# Nanobody mutations at the surface of a Holliday junction resolvase

The target is a Holliday junction resolvase, an enzyme that cuts four-way DNA junctions; the sequence used may represent a single domain.

Target sequence: MTNFTEITLAMDLSLSSPGFAVLAVCIDNGERKPIILEKSHVKTNPKHSHGARIADIADEIARLMTIYLPQHLVREKGFSRFPAVTQTLFKIVGISDYMAYIHADATVAEISPTSVKKTVAGSGKASKQDVQDAVIRILQIEQADYFANDDESDAAACGIAYLLGKGLIAS

Starting nanobody (VHH) sequence: QVQLVESGGGLVQSGDSLRLSCTASGRLSNFVRLGWYRQAPGKRRELVADIFFNGSTSYADSVKGRFTISRDNTKDTVYLQMNSLKPEDTAVYYCNAIDVRERVLYWGKGTQVTVSS

Predicted structure:
């Protein structure tokens, strides 16, 4: 029997395919190690309104927050050079802030993609594969395709970067 | 305090099937994730399959298409159906459960699976 704490909901947000990871920290043999409690993603229907697609995303955030009661919430900071894409992304960012407030009176931490790469894989220039390999190694999973897609693994990477940056796990 | 008890291991021939069972002394519905791990001699323990509360499952590449994880909440039991067994599946198989309310990971004591050629 091993206790865990520092339950963290990590999010890689988009309108079409947001990814989520729920992480925690075990103390085993005096070493703080991350574990994964859940991984998930949503694929919204592009034929539906933005409001309907946002509702699907909010439902998943609510489900995860209700089940896990996370102590930490974090998202990867998103950017686009196209104003319409940026405007759409900020709708999803806004929903994540709203859901954090109404469910937990909490705020959502943000981590830049470059910071995630540097923290998790050792270089801000790390490839997506380098980051995924590091995530799997850090979680001690001997399974290269553990995550269903990049959105789940990017969310997990964000959560690991958060835990490392807070000194809650050792690399 | 929850106990996990594995059963169904044994010695079988290549190509055979086995079904592992893991029975919890508490209710399975209290666990957000249930999993099967295995450890072969000289190797690290590896995840074989897991099943989440939302019903999603994942499998190691080496067992996809051959192994199926399932659960029966009425019997508080999680299963690993192992078909088309190979010698490389030889390992001790461990059941794992995550209880979020108690913030605890539970492990079974393991059951040996040996596949001879």
């Amino acid at each position: 029997m091993t206790n865990f704490t520092e339950i963290t909901l990590a999010m890689d947000l988009s309108l079409s395919s947001p990814g989520f990871a729920v992480l925690a920290v075990c103390i085993d043999n005096g070493e703080r190690k991350p574990i994964i409690l859940e991984k998930s993603h949503v694929k919204t229907n592009p034929k539906h309104s933005h409001g309907a697609r946002i509702a699907d995303i909010a439902d998943e955030i609510a489900r995860l927050m209700t089940i896990y009661l996370p102590q930490h919430l974090v998202r990867e900071k998103g950017f686009s050079r196209f104003p319409a894409v940026t405007q759409t992304l900020f709708k999803i960012v806004g929903i994540s802030d709203y859901m954090a407030y109404i469910h937990a009176d909490a705020t959502v931490a943000e981590i830049s993609p470059t910071s995630v790469k540097k923290t998790v894989a050792g270089s801000g220039k790390a490839s997506k594969q380098d980051v995924q390999d590091a995530v799997i190694r850090i979680l001690q999973i001997e399974q290269a395709d553990y995550f269903a897609n990049d959105d789940e693994s990017d969310a997990a990477a964000c959560g690991i970067a958060y835990l490392l940056g807070k000194g809650l796990i050792a690399s | 305090q929850v106990q996990l008890v594995e059963s169904g291991g044994g010695l079988v021939q290549s190509g055979d099937s086995l079904r592992l069972s893991c029975t919890a002394s508490g209710r399975l519905s209290n666990f957000v994730r249930l999993g099967w791990y295995r450890q072969a001699p000289g190797k690290r323990r590896e995840l074989v399959a897991d099943i989440f509360f939302n019903g999603s499952t994942s499998y190691a590449d080496s067992v996809k298409g051959r192994f199926t994880i399932s659960r029966d909440n009425t019997k508080d039991t999680v299963y690993l159906q192992m078909n088309s067994l190979k010698p490389e599946d030889t390992a001790v198989y461990y059941c794992n459960a995550i209880d979020v309310r108690e913030r605890v990971l539970y492990w079974g004591k393991g059951t040996q699976v040996t596949v001879s050629s």

The site comprises the target's N-terminal segment, the strand from Ile35 to Lys39, a helix bearing Arg63, Ile67 and Tyr68 with the loop that follows, and the loop from Ile141 to Tyr146. Numbering runs sequentially along each chain, without an antibody scheme. All structures and changes in binding described here are computed, and none has been confirmed by measurement. Each mutant is built on, and compared with, the best design so far, called the incumbent.

## CDR2 and CDR3 along the site

The first mutation is N54T, in CDR2. The starting design cannot be placed reliably on the target, so no contacts can be assigned to its Asn54. Predicted affinity rises, and the mutant becomes the incumbent. Thr54 only grazes the target's Glu38, too little to explain the gain.

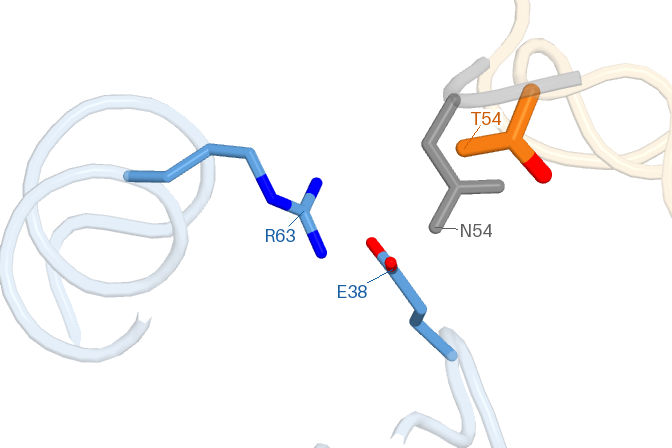
N54T near the target's Glu38 and Arg63, with the old side chain in gray, the new one in orange and target residues in blue. These views use one predicted model apiece and draw its polar contacts as dashes; the text follows the consensus of the predictions, so the two can differ.

L105T alters a CDR3 leucine that lies against the target's Phe4 and Ile35 and forms a backbone-to-backbone hydrogen bond with Thr2. The mutant ranks far lower and is discarded. It has no dependable binding mode, probably because the smaller, more polar threonine covers these hydrophobic side chains poorly.

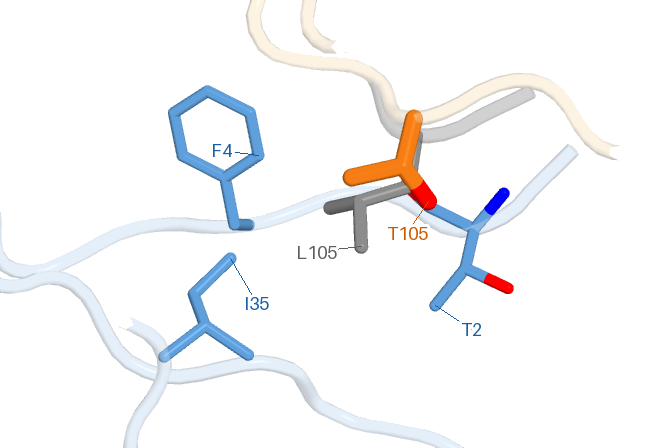
L105T with the target's Thr2, Phe4 and Ile35.

In CDR2, S58N replaces a serine that hydrogen-bonds to the target's Lys39 and rests against Tyr146. The modelled interaction gets stronger, and the mutation is carried forward. Asn58 has the same partners. Its longer amide side chain may meet the lysine at a better distance, although the contacts alone do not show why it is preferred.

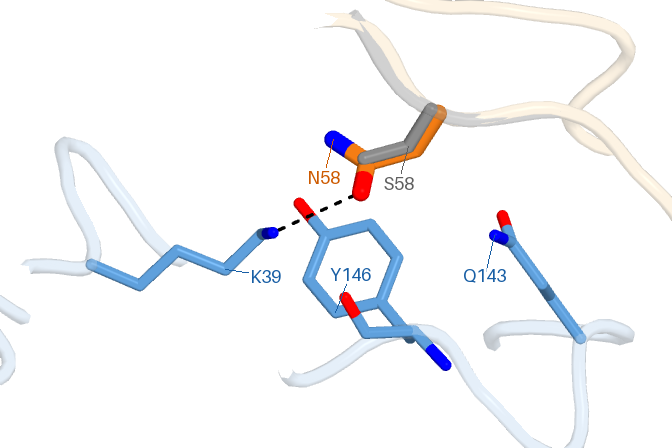
S58N with the target's Lys39, Gln143 and Tyr146.

V100R changes the CDR3 valine that sits against the target's Tyr68. Predicted affinity falls sharply, so Val100 stays. The model cannot settle on a placement for this mutant, suggesting that a long, charged side chain is hard to accommodate where a compact hydrophobic one meets the ring.

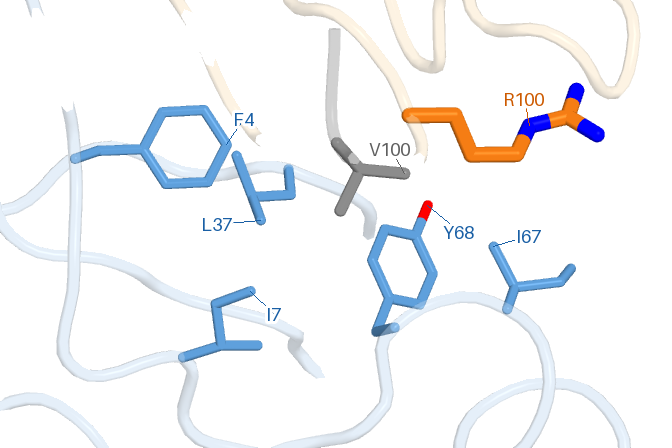
V100R laid onto the incumbent's pose, with the target's Phe4, Ile7, Leu37, Ile67 and Tyr68.

## CDR2 and its neighbours

Y59N concerns a binder tyrosine whose backbone hydrogen-bonds to the target's Gln143. This mutant is predicted to bind much more tightly and takes over as incumbent. Asn59 makes the same backbone bond, leaving the large gain unexplained by contacts. An effect on local nanobody conformation is one possibility.

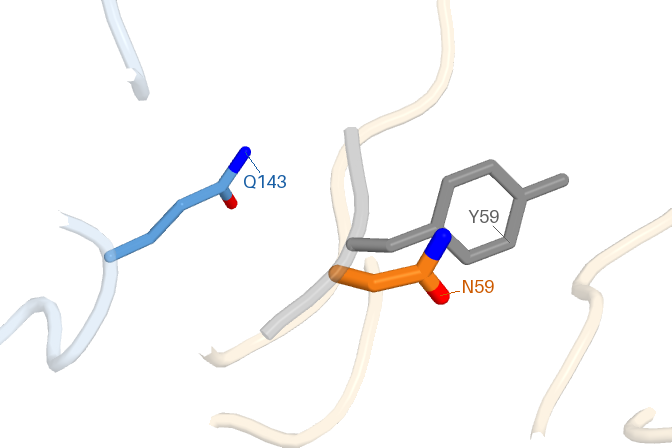
Y59N beside the target's Gln143.

S56D puts an acid in place of a CDR2 serine that just brushes the target's Lys39. Predicted affinity is essentially unchanged, and the incumbent is retained. Asp56 makes no persistent contact with the target: a nearby opposite charge does not guarantee a salt bridge.

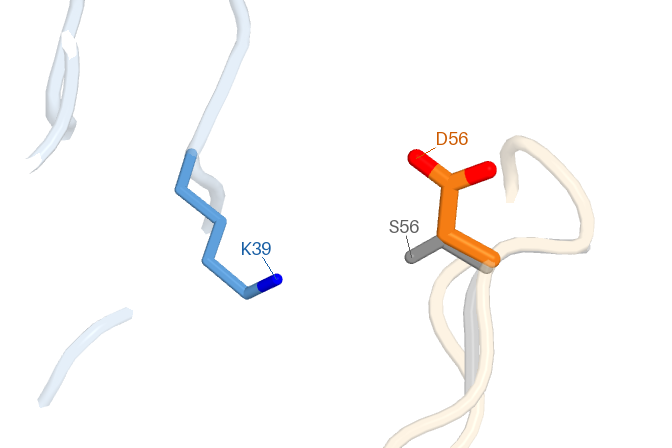
S56D near the target's Lys39.

The next mutant combines V32L, F53R and S56G. In the incumbent, Val32 of CDR1 contacts the target's Tyr68, Phe53 has no lasting partner, and Ser56 skims Lys39. The combination ranks far lower and is set aside. No trustworthy complex emerges. Crowding at Tyr68, the added charge or a more flexible CDR2 could each contribute, but their effects cannot be separated.

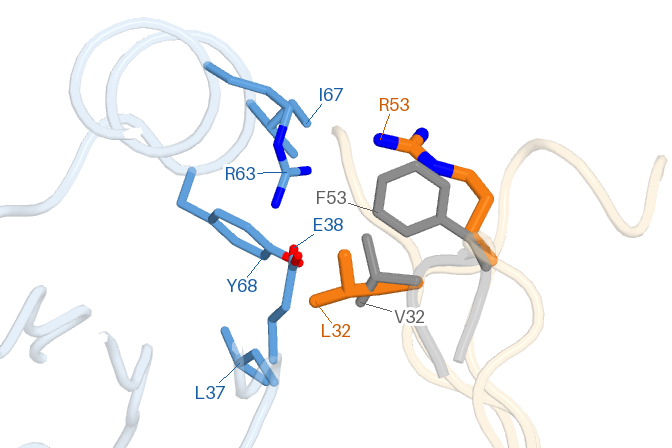
V32L and F53R laid onto the incumbent's pose, with the target's Leu37, Glu38, Arg63, Ile67 and Tyr68.

D50I, N58T and R103Y are also introduced together. The binder's Asp50 hydrogen-bonds to the target's Tyr146, while Asn58 bonds to Lys39 and touches Tyr146. In CDR3, Arg103 pairs its backbone with that of Phe4, lies against Phe4 and Ile7, and hydrogen-bonds to the backbone of Leu69. Predicted affinity is much lower, and none of the mutations is kept. The mutant's position on the target is uncertain. Isoleucine cannot reproduce the aspartate's hydrogen bond, but the loss cannot be assigned to that change alone.

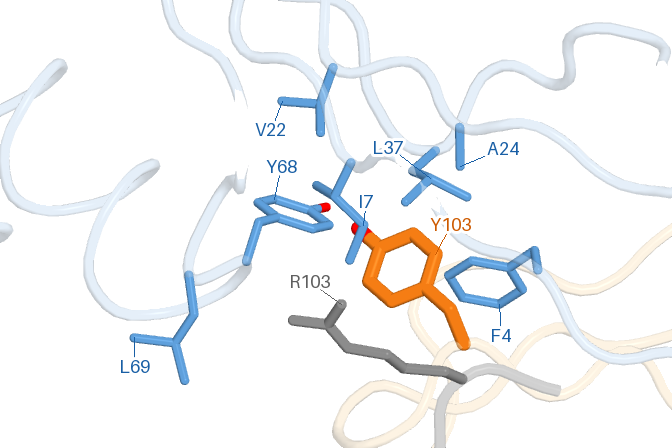
R103Y laid onto the incumbent's pose, with the target's Phe4, Ile7, Val22, Ala24, Leu37, Tyr68 and Leu69.

N59K replaces the binder asparagine whose main chain bonds to the target's Gln143. The modelled interaction gets far weaker, so Asn59 remains. Lys59 preserves the bond, and again the contacts offer no explanation. Both lysine and tyrosine are larger than asparagine, which may indicate a preference for a short side chain.

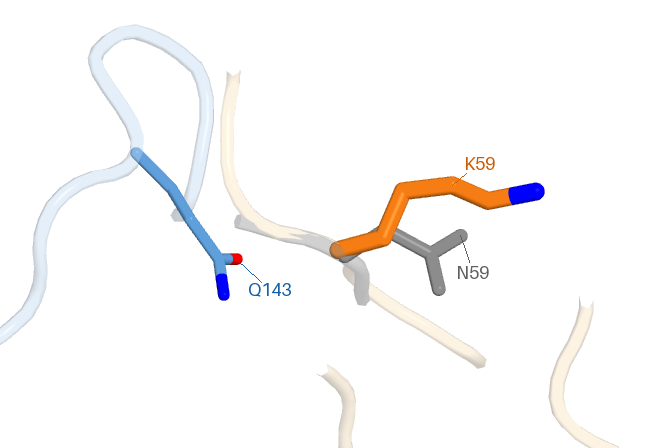
N59K beside the target's Gln143.

## Contacts with the target's strand and Tyr146

R33Y exchanges a CDR1 arginine that hydrogen-bonds to the backbone of the target's Ile36. Predicted affinity falls steeply, and the mutation is dropped. The mutant lacks a well-defined docking position. Arginine is a long, flexible hydrogen-bond donor, and a rigid tyrosine probably cannot reach the strand in the same way.

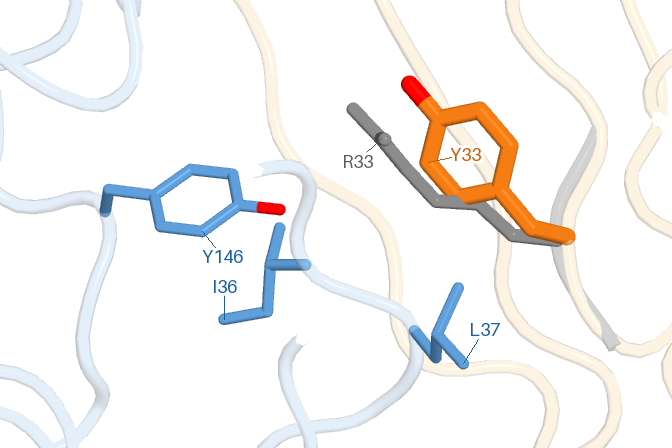
R33Y laid onto the incumbent's pose, with the target's Ile36, Leu37 and Tyr146.

D50Y changes only the binder aspartate that hydrogen-bonds to the target's Tyr146. The mutant is predicted to bind far more weakly, leaving the incumbent in place. It cannot be docked with confidence. As with the earlier mutant containing Ile50, a plausible reading is that Tyr146 is best met by a small hydrogen-bond acceptor.

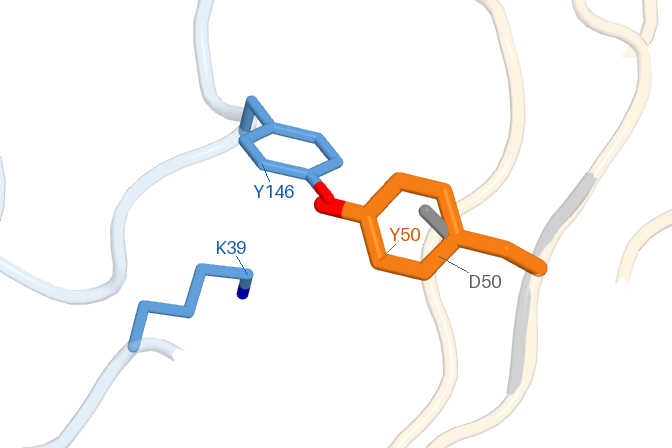
D50Y laid onto the incumbent's pose, with the target's Lys39 and Tyr146.

## CDR3 and the target's N-terminal segment

R103S shortens the binder arginine that pairs with the backbone of the target's Phe4 and contacts Phe4, Ile7 and the Leu69 backbone. The mutant ranks about level with the incumbent and is not adopted. Ser103 keeps the backbone pairing and still touches Phe4, but loses Ile7 and Leu69. The arginine's additional reach therefore appears dispensable.

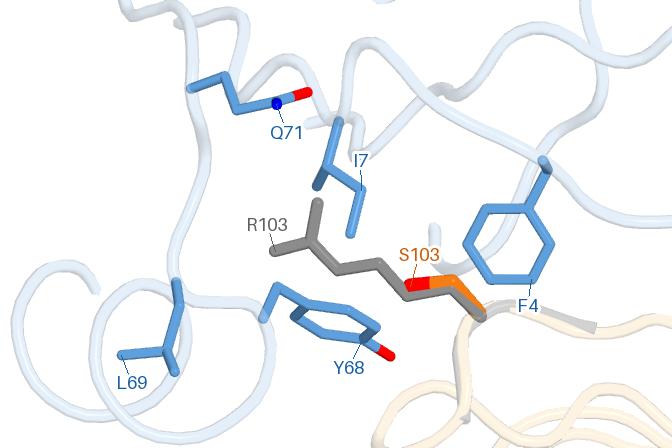
R103S with the target's Phe4, Ile7, Tyr68, Leu69 and Gln71.

R103E, L105W and Y106A together remodel this stretch of CDR3. Beforehand, Arg103 has the contacts just described, Leu105 bonds to the target's Thr2 backbone and covers Phe4 and Ile35, and Tyr106 rests on Met1. Predicted affinity is far lower, and the set is rejected. No reliable arrangement of the complex is found. Charge reversal, tryptophan's bulk and loss of the ring against Met1 are all possible causes.

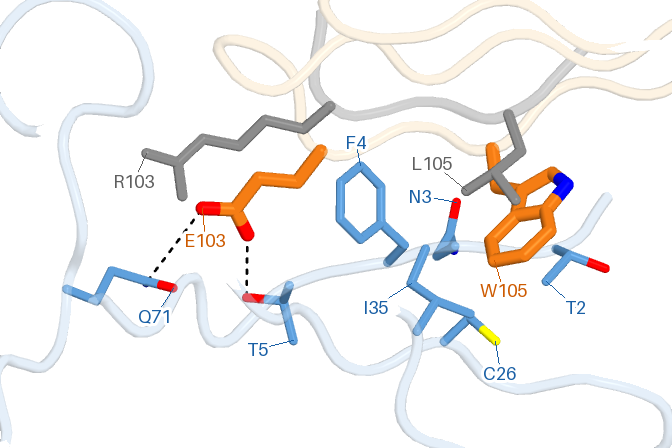
R103E and L105W with the target's Thr2, Asn3, Phe4, Thr5, Cys26, Ile35 and Gln71.

Another mutant carries F53V, D99S and L105I. The binder's Phe53 has no consistent contact, Asp99 only grazes the target's Phe4, and Leu105 engages Thr2, Phe4 and Ile35. Predicted affinity rises, and all three mutations enter the incumbent. Val53 lightly touches the target's Glu38 and Tyr68, and Ser99 remains marginal to Phe4. Ile105 keeps the leucine's contacts and also nestles against Thr2, which gains a hydrogen bond from the binder's Trp107. A closer fit along the N-terminal segment may be responsible, although no single mutation can be credited.

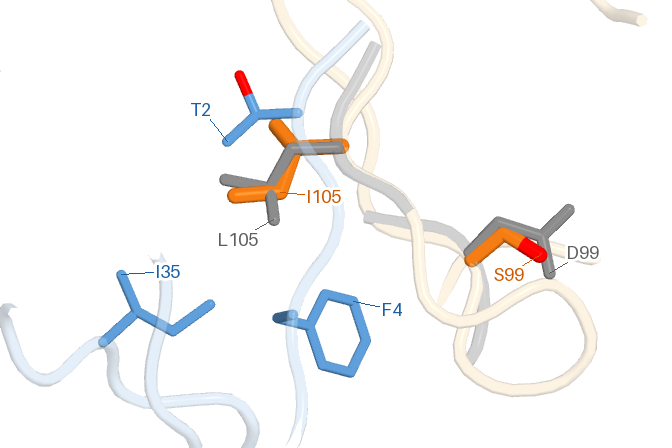
L105I and D99S with the target's Thr2, Phe4 and Ile35.

## CDR2 and CDR1 positions

N59Y restores the binder's original tyrosine where Asn59 makes its backbone bond to the target's Gln143. The modelled interaction gets weaker, and asparagine is retained. Tyr59 keeps that bond, so the contacts are again uninformative, but asparagine is now favored over tyrosine in two sequence backgrounds.

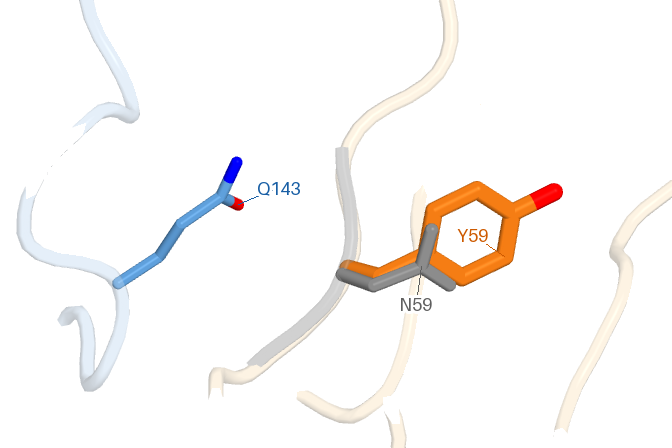
N59Y beside the target's Gln143.

L28I swaps a CDR1 leucine that has no stable contact with the target. Predicted affinity holds about steady, and the incumbent stands. Ile28 likewise finds no partner. A hydrogen bond between the binder's Arg103 and the target's Gln71 disappears, consistent with that side chain contributing little.

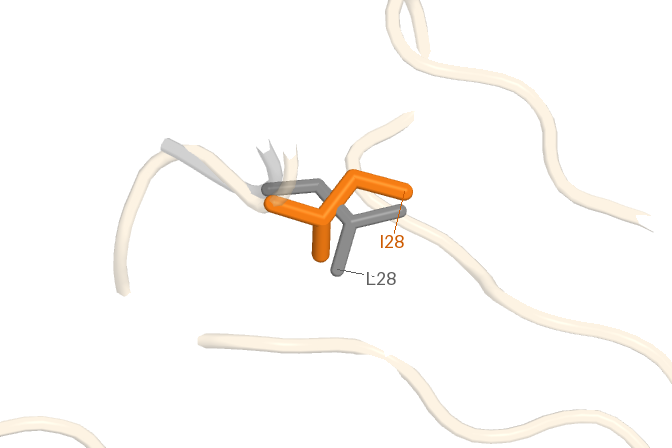
L28I, with no target residue close enough to be drawn.

R33Y is now applied to the updated incumbent, where Arg33 still bonds to the backbone of the target's Ile36. The mutant ranks far lower and is not kept. Tyr33 makes no sustained contact, and the interface rearranges. The binder's Val32, Arg44 and Thr54 pick up the target's Ile67, Glu142 and Arg63, respectively, while Leu47 loses Ile141, Asp50 loses its bond to Tyr146, and Phe52 loses Leu37. These changes suggest that Arg33 helps to orient the whole nanobody.

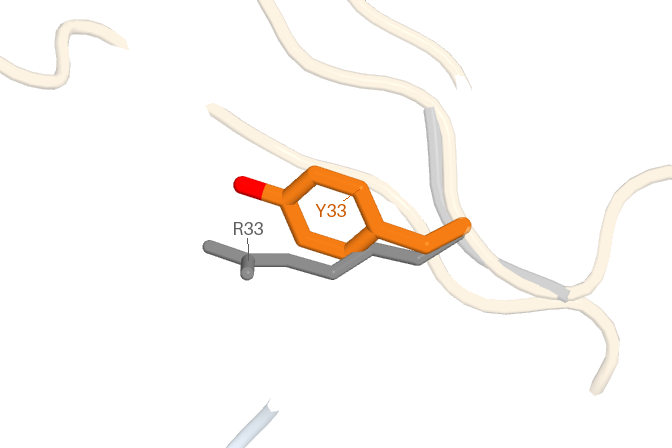
R33Y with the old binder laid onto the new pose, and no target residue close enough to be drawn.

## The resulting interface

The best design carries F53V, N54T, S58N, Y59N, D99S and L105I. Its predicted affinity is far higher than that of the start, and its interface is modelled with confidence.

Final nanobody sequence: QVQLVESGGGLVQSGDSLRLSCTASGRLSNFVRLGWYRQAPGKRRELVADIFVTGSTNNADSVKGRFTISRDNTKDTVYLQMNSLKPEDTAVYYCNAISVRERVIYWGKGTQVTVSS

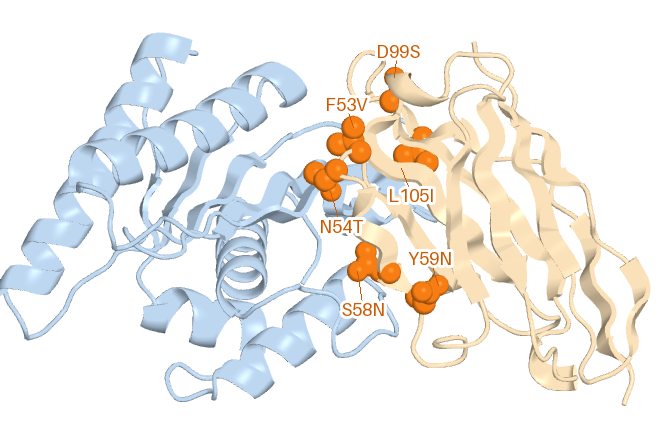
The whole final complex, with the target in pale blue, the binder in pale orange and side chains that differ from the start as orange spheres.

The predictions favor a binder whose CDR3 runs along the target's N-terminal segment, with positions 103 and 105 pairing backbone to backbone with Phe4 and Thr2. Position 105 suits leucine or isoleucine against the target's Phe4 and Ile35, whereas 103 accepts serine as readily as arginine. The target's Tyr68 is met by compact hydrophobic residues, Val32 and Val100.

Across the strand and the Tyr146 loop, the models favor arginine at binder position 33 for the Ile36 backbone, aspartate at 50 for Tyr146, and asparagine at 58 for Lys39. Threonine at 54 and asparagine at 59 are preferred for reasons the contacts do not reveal. The binder's Phe52 covers the target's Leu37 to Lys39 and Tyr146, and framework Lys64 forms a salt bridge with Asp145, although neither is tested by mutation.

The substitutions that the predictions argue against are tyrosine at binder positions 33 or 50, lysine or tyrosine at 59, arginine at 100 and threonine at 105. Single changes at the peripheral positions 28 and 56 bring no predicted benefit.